Client: The target is a SiaC family regulatory phosphoprotein domain-containing protein from Bacteroidota.

Target sequence: MFILGLVFLKKEKMEKLIVKPSRTNPYICFDPVNKVYEISGNSFPENPQLVFEPIFNWLNSNIQKIEHRIELNLMAIYFNSASNRLLLKLFRFLEEQAQAGKDIEVVWNYMDEEIQNDGILFSRILKLPFRMVPVTSID

Starting minibinder: MRRRRRRRRGGSAYARRRRRRRRRRERQLKRELKKILADMQRFKEKVRREARAKGGFSPEERRRIREQLDDYDFEKAMVKSRLDSLRRRQ

Folding the sequences together gives this model.
């Protein structure tokens, strides 16, 4: 009974992570049911560890349960250097997971040259696949 | 007419605001670079202290140290790229 109940609960209860955006903090959505994985907007918080810690916690708890392709959409408007440091650590974690067999790609969305260059720099230092996507829409 | 006339031009006021924003952004990027360099120096000093205390590092410890130094170098490169881009717009 307990073993069957545990298996049933795990299949039905992979919870999503949603964090609302603010002027200084990004929107975060990790939703395995709808296959949505997004970090977008601004990131220049006073303590960026608090912004990224929920993402690391969620991934550590859930990534082994994900059997589908993960397309992580990044649409940075402005990320300061401290936030990019933590973003690099996130990408290195995903790189390790991809090398272990997970199907992961970063979709780097950019509206200007500065953000495009950030994505190029990330893709150069990582073996994790990056897909560079120009965004022509206005907010 | 010894003073420059800066009034009655919407474009002139716009240009002054753009220059102030650009200078503010440049100062911010320079502060970020300074912080990265300081953090990197503190990390190097920590590593040197640990090496003296322990007599060296294992291969795994050396890999982690190298990775952290590479991450600082990357962060520095990103800020420098942003500074270069900002300066090219002048």
């Amino acid at each position: 009974m307990f073993i069957l109940g545990l298996v049933f609960l795990k299949k039905e209860k992979m919870e999503k992570l949603i964090v609302k955006p603010s002027r200084t903090n990004p929107y975060i959505c990790f939703d395995p049911v709808n296959k949505v994985y997004e970090i977008s907007g601004n990131s220049f918080p006073e303590n960026p560890q608090l912004v990224f810690e929920p993402i690391f916690n969620w991934l550590n708890s859930n990534i082994q349960k994900i059997e589908h392709r993960i397309e992580l959409n990044l649409m940075a408007i402005y990320f300061n250097s401290a936030s990019n440091r933590l973003l690099l650590k996130l990408f290195r974690f995903l790189e390790e997971q991809a090398q272990a067999g997970k199907d992961i790609e970063v979709v780097w969305n950019y509206m200007d040259e500065e953000i495009q260059n950030d994505g190029i720099l990330f893709s150069r230092i990582l073996k994790l696949p990056f897909r560079m996507v120009p965004v022509t829409s206005i907010d | 007419m010894r003073r420059r006339r800066r009034r009655r031009r919407g474009g002139s006021a716009y240009a002054r605001r753009r220059r102030r924003r650009r200078r503010r952004r440049e100062r911010q990027l320079k502060r970020e670079l300074k912080k990265i360099l300081a953090d990197m120096q503190r990390f190097k000093e920590k590593v040197r202290r640990e090496a003296r205390a322990k007599g060296g590092f294992s291969p795994e410890e050396r890999r982690r140290i190298r990775e952290q130094l590479d991450d600082y170098d990357f962060e520095k490169a990103m800020v420098k790229s942003r500074l270069d881009s900002l300066r090219r717009r002048q």

Consultant: All structures and binding effects here are computed estimates, untested by experiment.

Client: The first trial is D71A, in the binder's second helix. The starting design has no reliable placement, so D71 has no known partner. What is the predicted consequence?

Consultant: Greatly enhanced binding, making this the parent sequence. A71 rests against target R85. A small, helix-friendly side chain probably lets the helix approach without burying a charge.

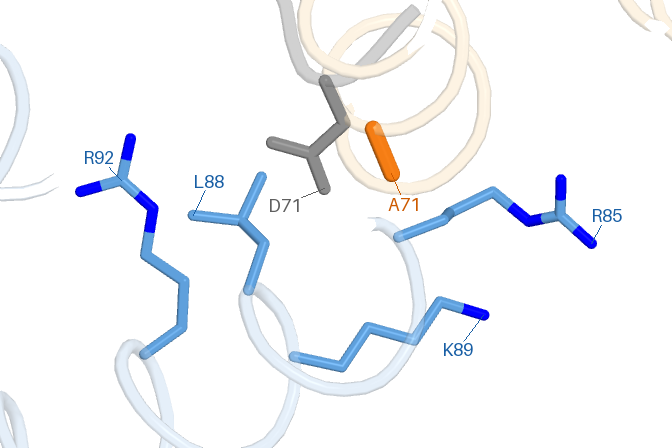
Binder D71A near target R85, L88, K89 and R92, with the old side chain gray, the new one orange and target residues blue. In every panel, a dashed line is a polar contact in that particular model; the text follows the consensus of the predictions, so the two can differ.

Client: Next are Q68E, Y72W, E75L and R88I. On the target, Q68 hydrogen-bonds to K89, Y72 lies against R85, E75 makes polar contacts with S81, A82 and R85, and R88 pairs with E113. Gain or loss?

Consultant: A large predicted loss, so the parent sequence stays. E68, W72 and L75 all reach target R85, but A71 loses it and I88 finds no stable partner. Removing the polar links at binder 75 and 88 may contribute.

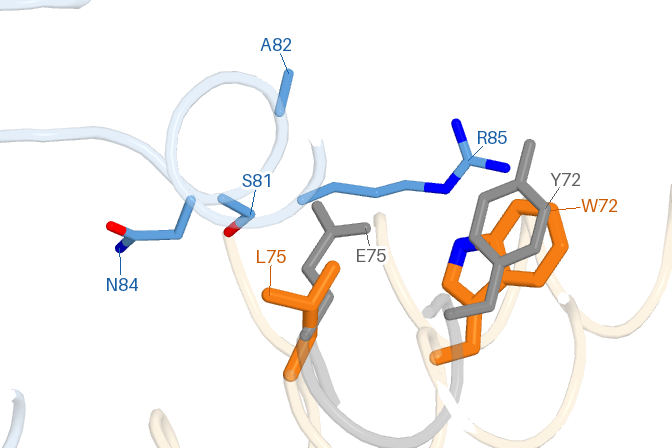
Binder E75L and Y72W beside target S81, A82, N84 and R85.

Client: Do R25Y, E67Q and S81N favour binding? Binder R25 grazes target E114, E67 sits near the like-charged target E96, and binder S81 skims target L121.

Consultant: They favour it in the model, and all carry forward. Y25, on the first helix, lies against target Y78 and E114, hydrogen-bonding to the latter, while N81 settles on target L121. Q67 probably relieves repulsion, though the credit cannot be divided.

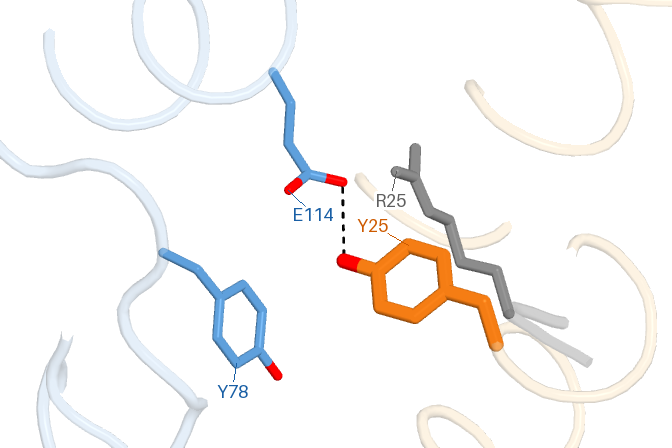
Binder R25Y with target Y78 and E114.

Client: What is expected from R5L, K44R, E75Q and M78I? R5 and K44 have no lasting target contact. E75 engages target S81, A82 and R85, and M78 touches target N84, D118, L121 and F122.

Consultant: Likely improved binding, giving a new parent sequence. Q75 hydrogen-bonds to target S81 and R85, and I78 trades target F122 for S81. Binder E32 gains hydrogen bonds to target S81, and F74 reaches target N84. L5 and R44 stay uninvolved, so a better central fit is the plausible cause.

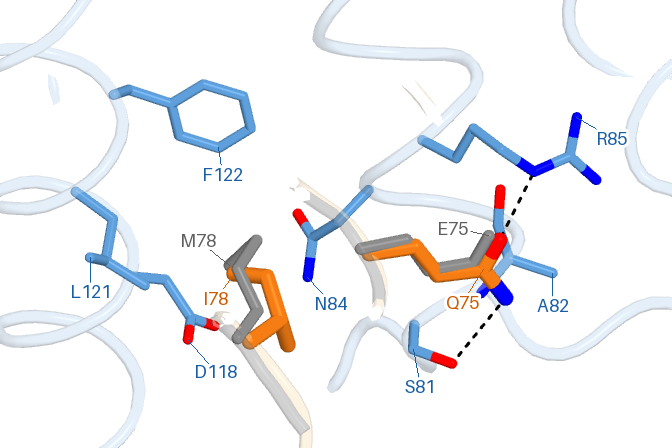
Binder M78I and E75Q among target S81, A82, N84, R85, D118, L121 and F122.

Client: Does the binder do better with F74N? F74 nestles among target N84, L88, L121, F122 and I125.

Consultant: No, predicted binding is far worse, and the substitution is dropped. The binder loses any reliable placement, presumably because small, polar asparagine cannot cover that largely hydrophobic patch.

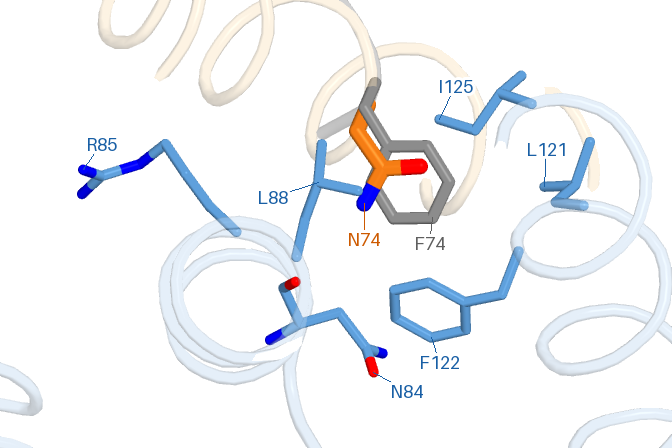
Binder F74N, overlaid on the earlier pose, with target N84, R85, L88, L121, F122 and I125.

Client: Do I36R, Q68N, D70E and F74L improve binding? I36 brushes target S81, Q68 bonds to target K89, D70 skims target L88, and F74 occupies the hydrophobic patch.

Consultant: No, they make modelled binding far worse, and none is kept. E70 gains a salt bridge to target R92 and N68 switches to target R85, but L74 misses target N84 and I125. Binder Y25 and Q28 also lose target Y78. Leucine may underfill the patch, though its effect is not isolated.

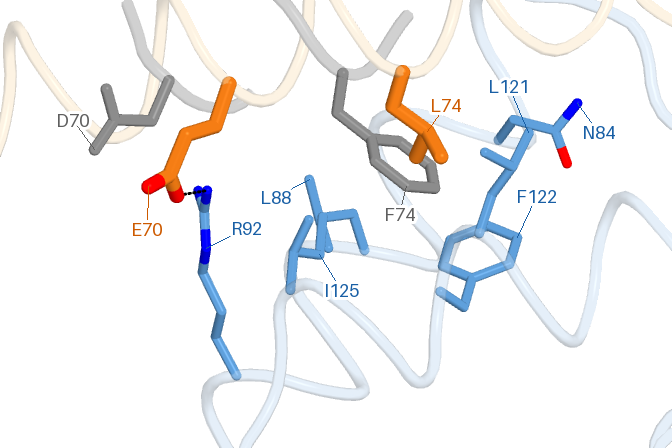
Binder F74L and D70E near target N84, L88, R92, L121, F122 and I125.

Client: What does N81F do? Binder N81 rests on target L121.

Consultant: Predicted binding is essentially unaltered, so N81 stays. F81 touches target N117 as well as L121, suggesting room for a ring but little reward for it.

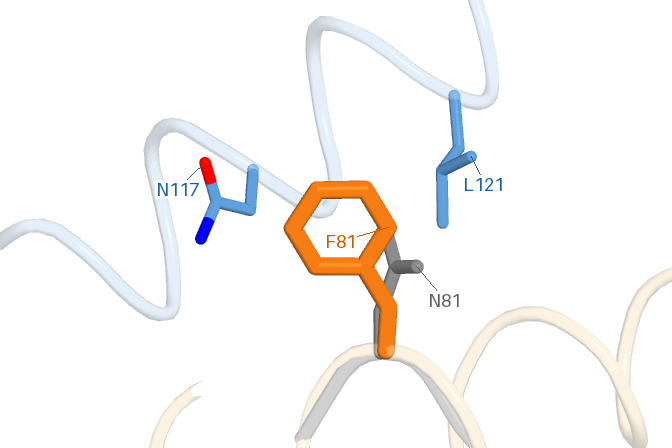
Binder N81F beside target N117 and L121.

Client: Would Y25K, Q67R, Q75M and N81I be a gain or a loss? On the target, Y25 contacts Y78 and E114, Q67 grazes E96, Q75 bonds to S81 and R85, and N81 touches L121.

Consultant: A large computed loss, leaving the parent sequence unchanged. No dependable complex emerges. Losing the tyrosine ring and glutamine's hydrogen bonds could both matter.

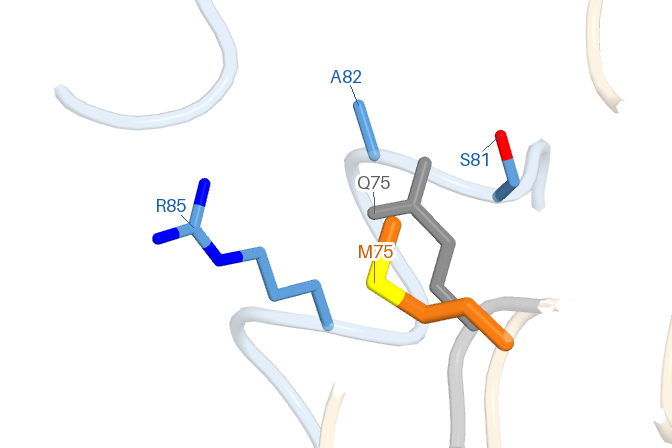
Binder Q75M with target S81, A82 and R85.

Client: Comment on I36V, F74Y, I78L and R82L. I36 skims target S81, F74 fills the hydrophobic patch, and I78 contacts target S81, N84, D118 and L121. Binder R82 bonds to the target's F79 backbone and forms salt bridges with its E114 and D118.

Consultant: They strongly disfavour predicted binding and are discarded. The binder's position becomes uncertain. Leucine cannot replace arginine's polar links, a plausible cause, though the other substitutions may share the blame.

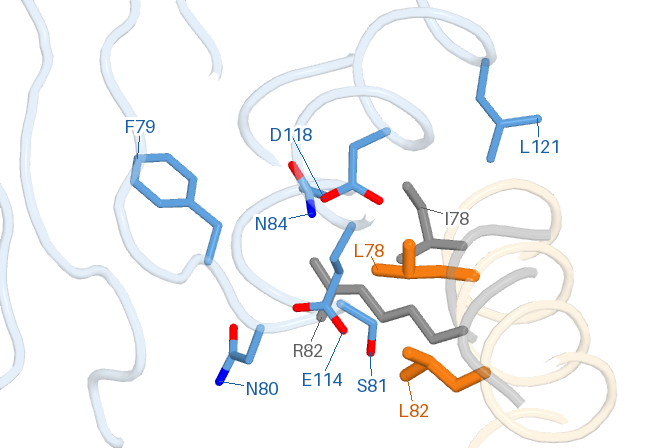
Binder R82L and I78L, overlaid on the earlier pose, with target F79, S81, N84, E114, D118 and L121.

Client: What is expected from D70M, F74W and N81L? D70 brushes target L88, F74 sits in the hydrophobic patch, and N81 touches target L121.

Consultant: Likely severely impaired relative to the parent sequence, which stays. There is no trustworthy placement. Since binder position 81 tolerates phenylalanine, an oversized W74 is a reasonable suspect, although M70 and L81 are not cleared.

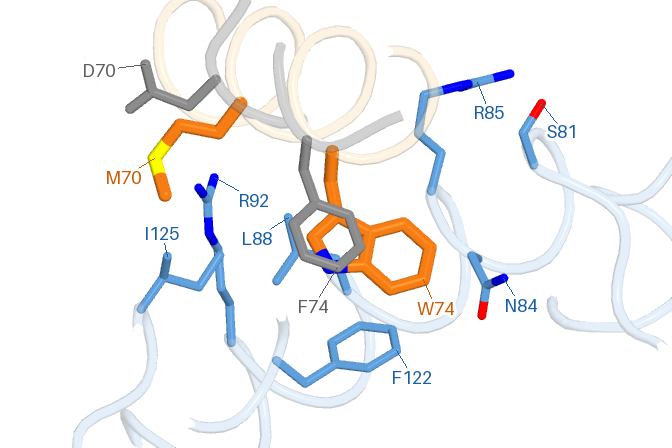
Binder F74W and D70M, overlaid on the earlier pose, near target N84, R85, L88, R92, F122 and I125.

Client: Is binding better with A71Q, V79T and S85R? A71 lies against target R85, V79 grazes target S81, and binder S85 skims target E113.

Consultant: No, far worse in the prediction, so these are set aside. Q71 reaches target R85 and K89, and the binder's new R85 meets target E113, E114 and N117. However, binder Q68 loses target K89, binder R89 loses target E113, and binder E32 loses the target's S81 backbone. The longer side chains may displace useful contacts.

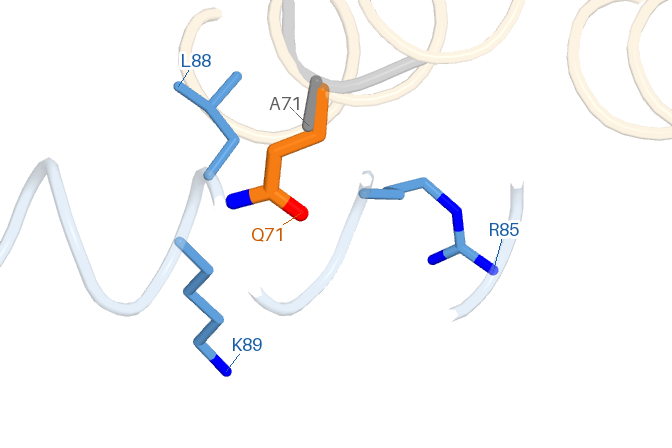
Binder A71Q beside target R85, L88 and K89.

Client: Do E32S, A71L, Y72L and R82Q improve binding? E32 bonds to target S81, A71 and Y72 touch target R85, and R82 links target F79, E114 and D118.

Consultant: No, they make predicted binding much worse, and the parent sequence remains. The binder finds no convincing position. Q82 lacks the charge for salt bridges and L71 may crowd the interface, but neither is tested alone.

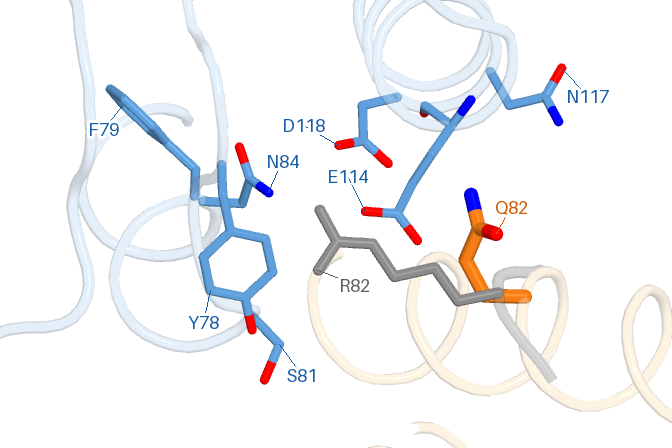
Binder R82Q, overlaid on the earlier pose, with target Y78, F79, E114, N117 and D118.

Client: Summarise R63K, A71G, I78V and R82S. R63 pairs with target E96, A71 touches target R85, I78 contacts target S81, N84, D118 and L121, and R82 bridges target E114 and D118.

Consultant: Sharply reduced binding is predicted, and nothing carries forward. The complex is unresolved. Every side chain shrinks, probably costing contact, and glycine may also loosen the helix.

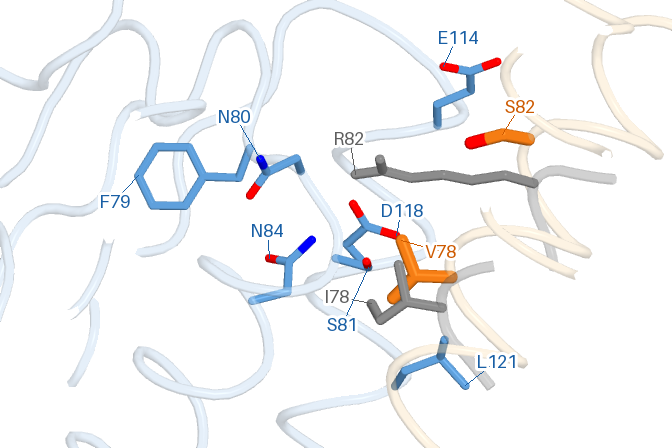
Binder R82S and I78V near target F79, S81, N84, E114, D118 and L121.

Client: Would Q68Y, Y72P and R82L be a gain or a loss? Q68 bonds to target K89, Y72 leans on target R85, and R82 holds target F79, E114 and D118.

Consultant: A large modelled loss, so the parent sequence stands. No reliable arrangement appears. Proline probably disrupts the second helix, which confounds the removal of R82.

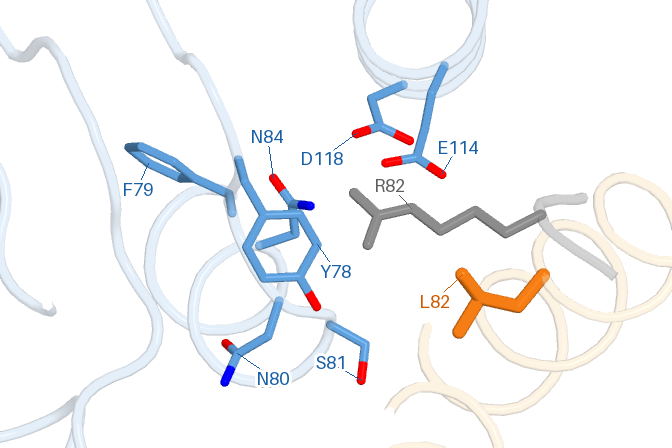
Binder R82L, overlaid on the earlier pose, with target Y78, F79, N80, E114 and D118.

Client: Does I78R favour or disfavour binding? I78 lies against target S81, N84, D118 and L121.

Consultant: It strongly disfavours predicted binding and is not retained. R78 forms a salt bridge with target D118 but abandons the other partners, while binder Y25 and Q28 lose target Y78. The charge pair apparently cannot repay the lost packing.

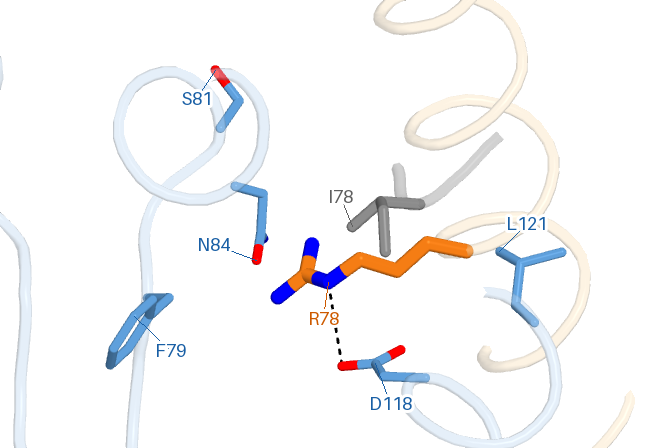
Binder I78R among target F79, S81, N84, D118 and L121.

Client: Report on Q28M, F74Y and A77V. Q28 hydrogen-bonds to target Y78, F74 covers the hydrophobic patch, and A77 brushes target L121.

Consultant: Likely far weaker than the parent sequence, with the binder's placement again uncertain. Tyrosine's hydroxyl may suit the patch poorly, though M28 also gives up a hydrogen bond and V77 adds bulk.

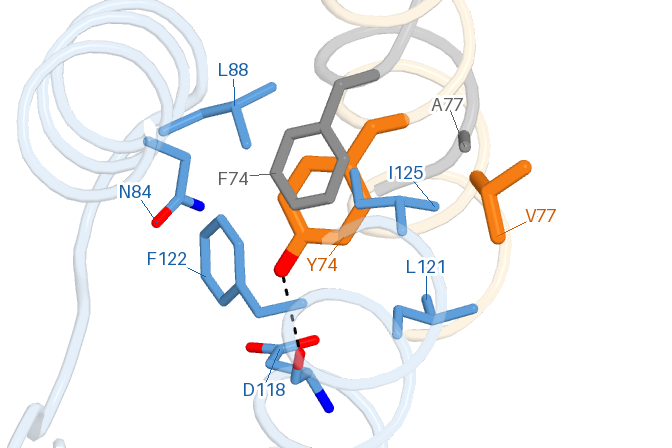
Binder F74Y and A77V, with target N84, L88, D118, L121, F122 and I125.

Client: Which design is best overall?

Consultant: The one from the fourth trial, carrying R5L, R25Y, K44R, E67Q, D71A, E75Q, M78I and S81N. Its modelled interface is confident, and its predicted binding far exceeds the starting design's.

Final sequence: MRRRLRRRRGGSAYARRRRRRRRRYERQLKRELKKILADMQRFREKVRREARAKGGFSPEERRRIRQQLDAYDFQKAIVKNRLDSLRRRQ

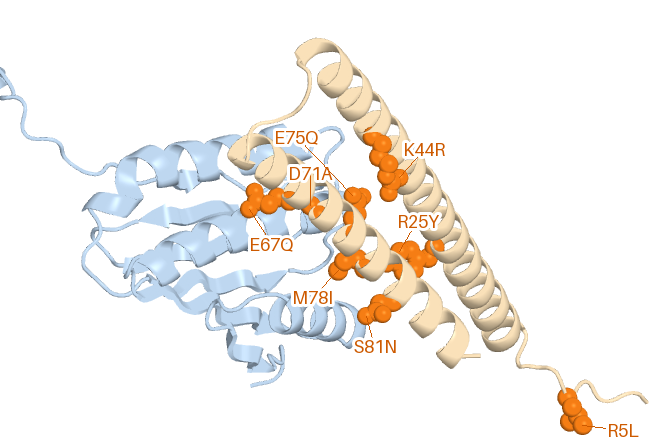
The final complex, with the target pale blue, the binder pale orange and side chains that differ from the start as orange spheres.

Client: What does this target want from a binder?

Consultant: The predictions favour a helix with a nonpolar centre: small A71 against target R85, F74 on target L88, L121, F122 and I125, and I78 beside target N84 and L121. Single substitutions support these positions most directly.

Around them, on evidence from combined substitutions, the models favour binder Q75 and E32 hydrogen-bonding to target S81, R82 pairing with target E114 and D118, and Y25 and Q28 meeting target Y78. Further out, binder Q68 bonds to target K89, R63 pairs with target E96, and R88 and R89 pair with target E113. Binder position 81 accepts asparagine or phenylalanine.

The predictions argue against aspartate at binder 71, asparagine at 74 and arginine at 78. Less directly, they discourage any replacement of A71, F74 or R82, and adding salt bridges at the expense of central packing.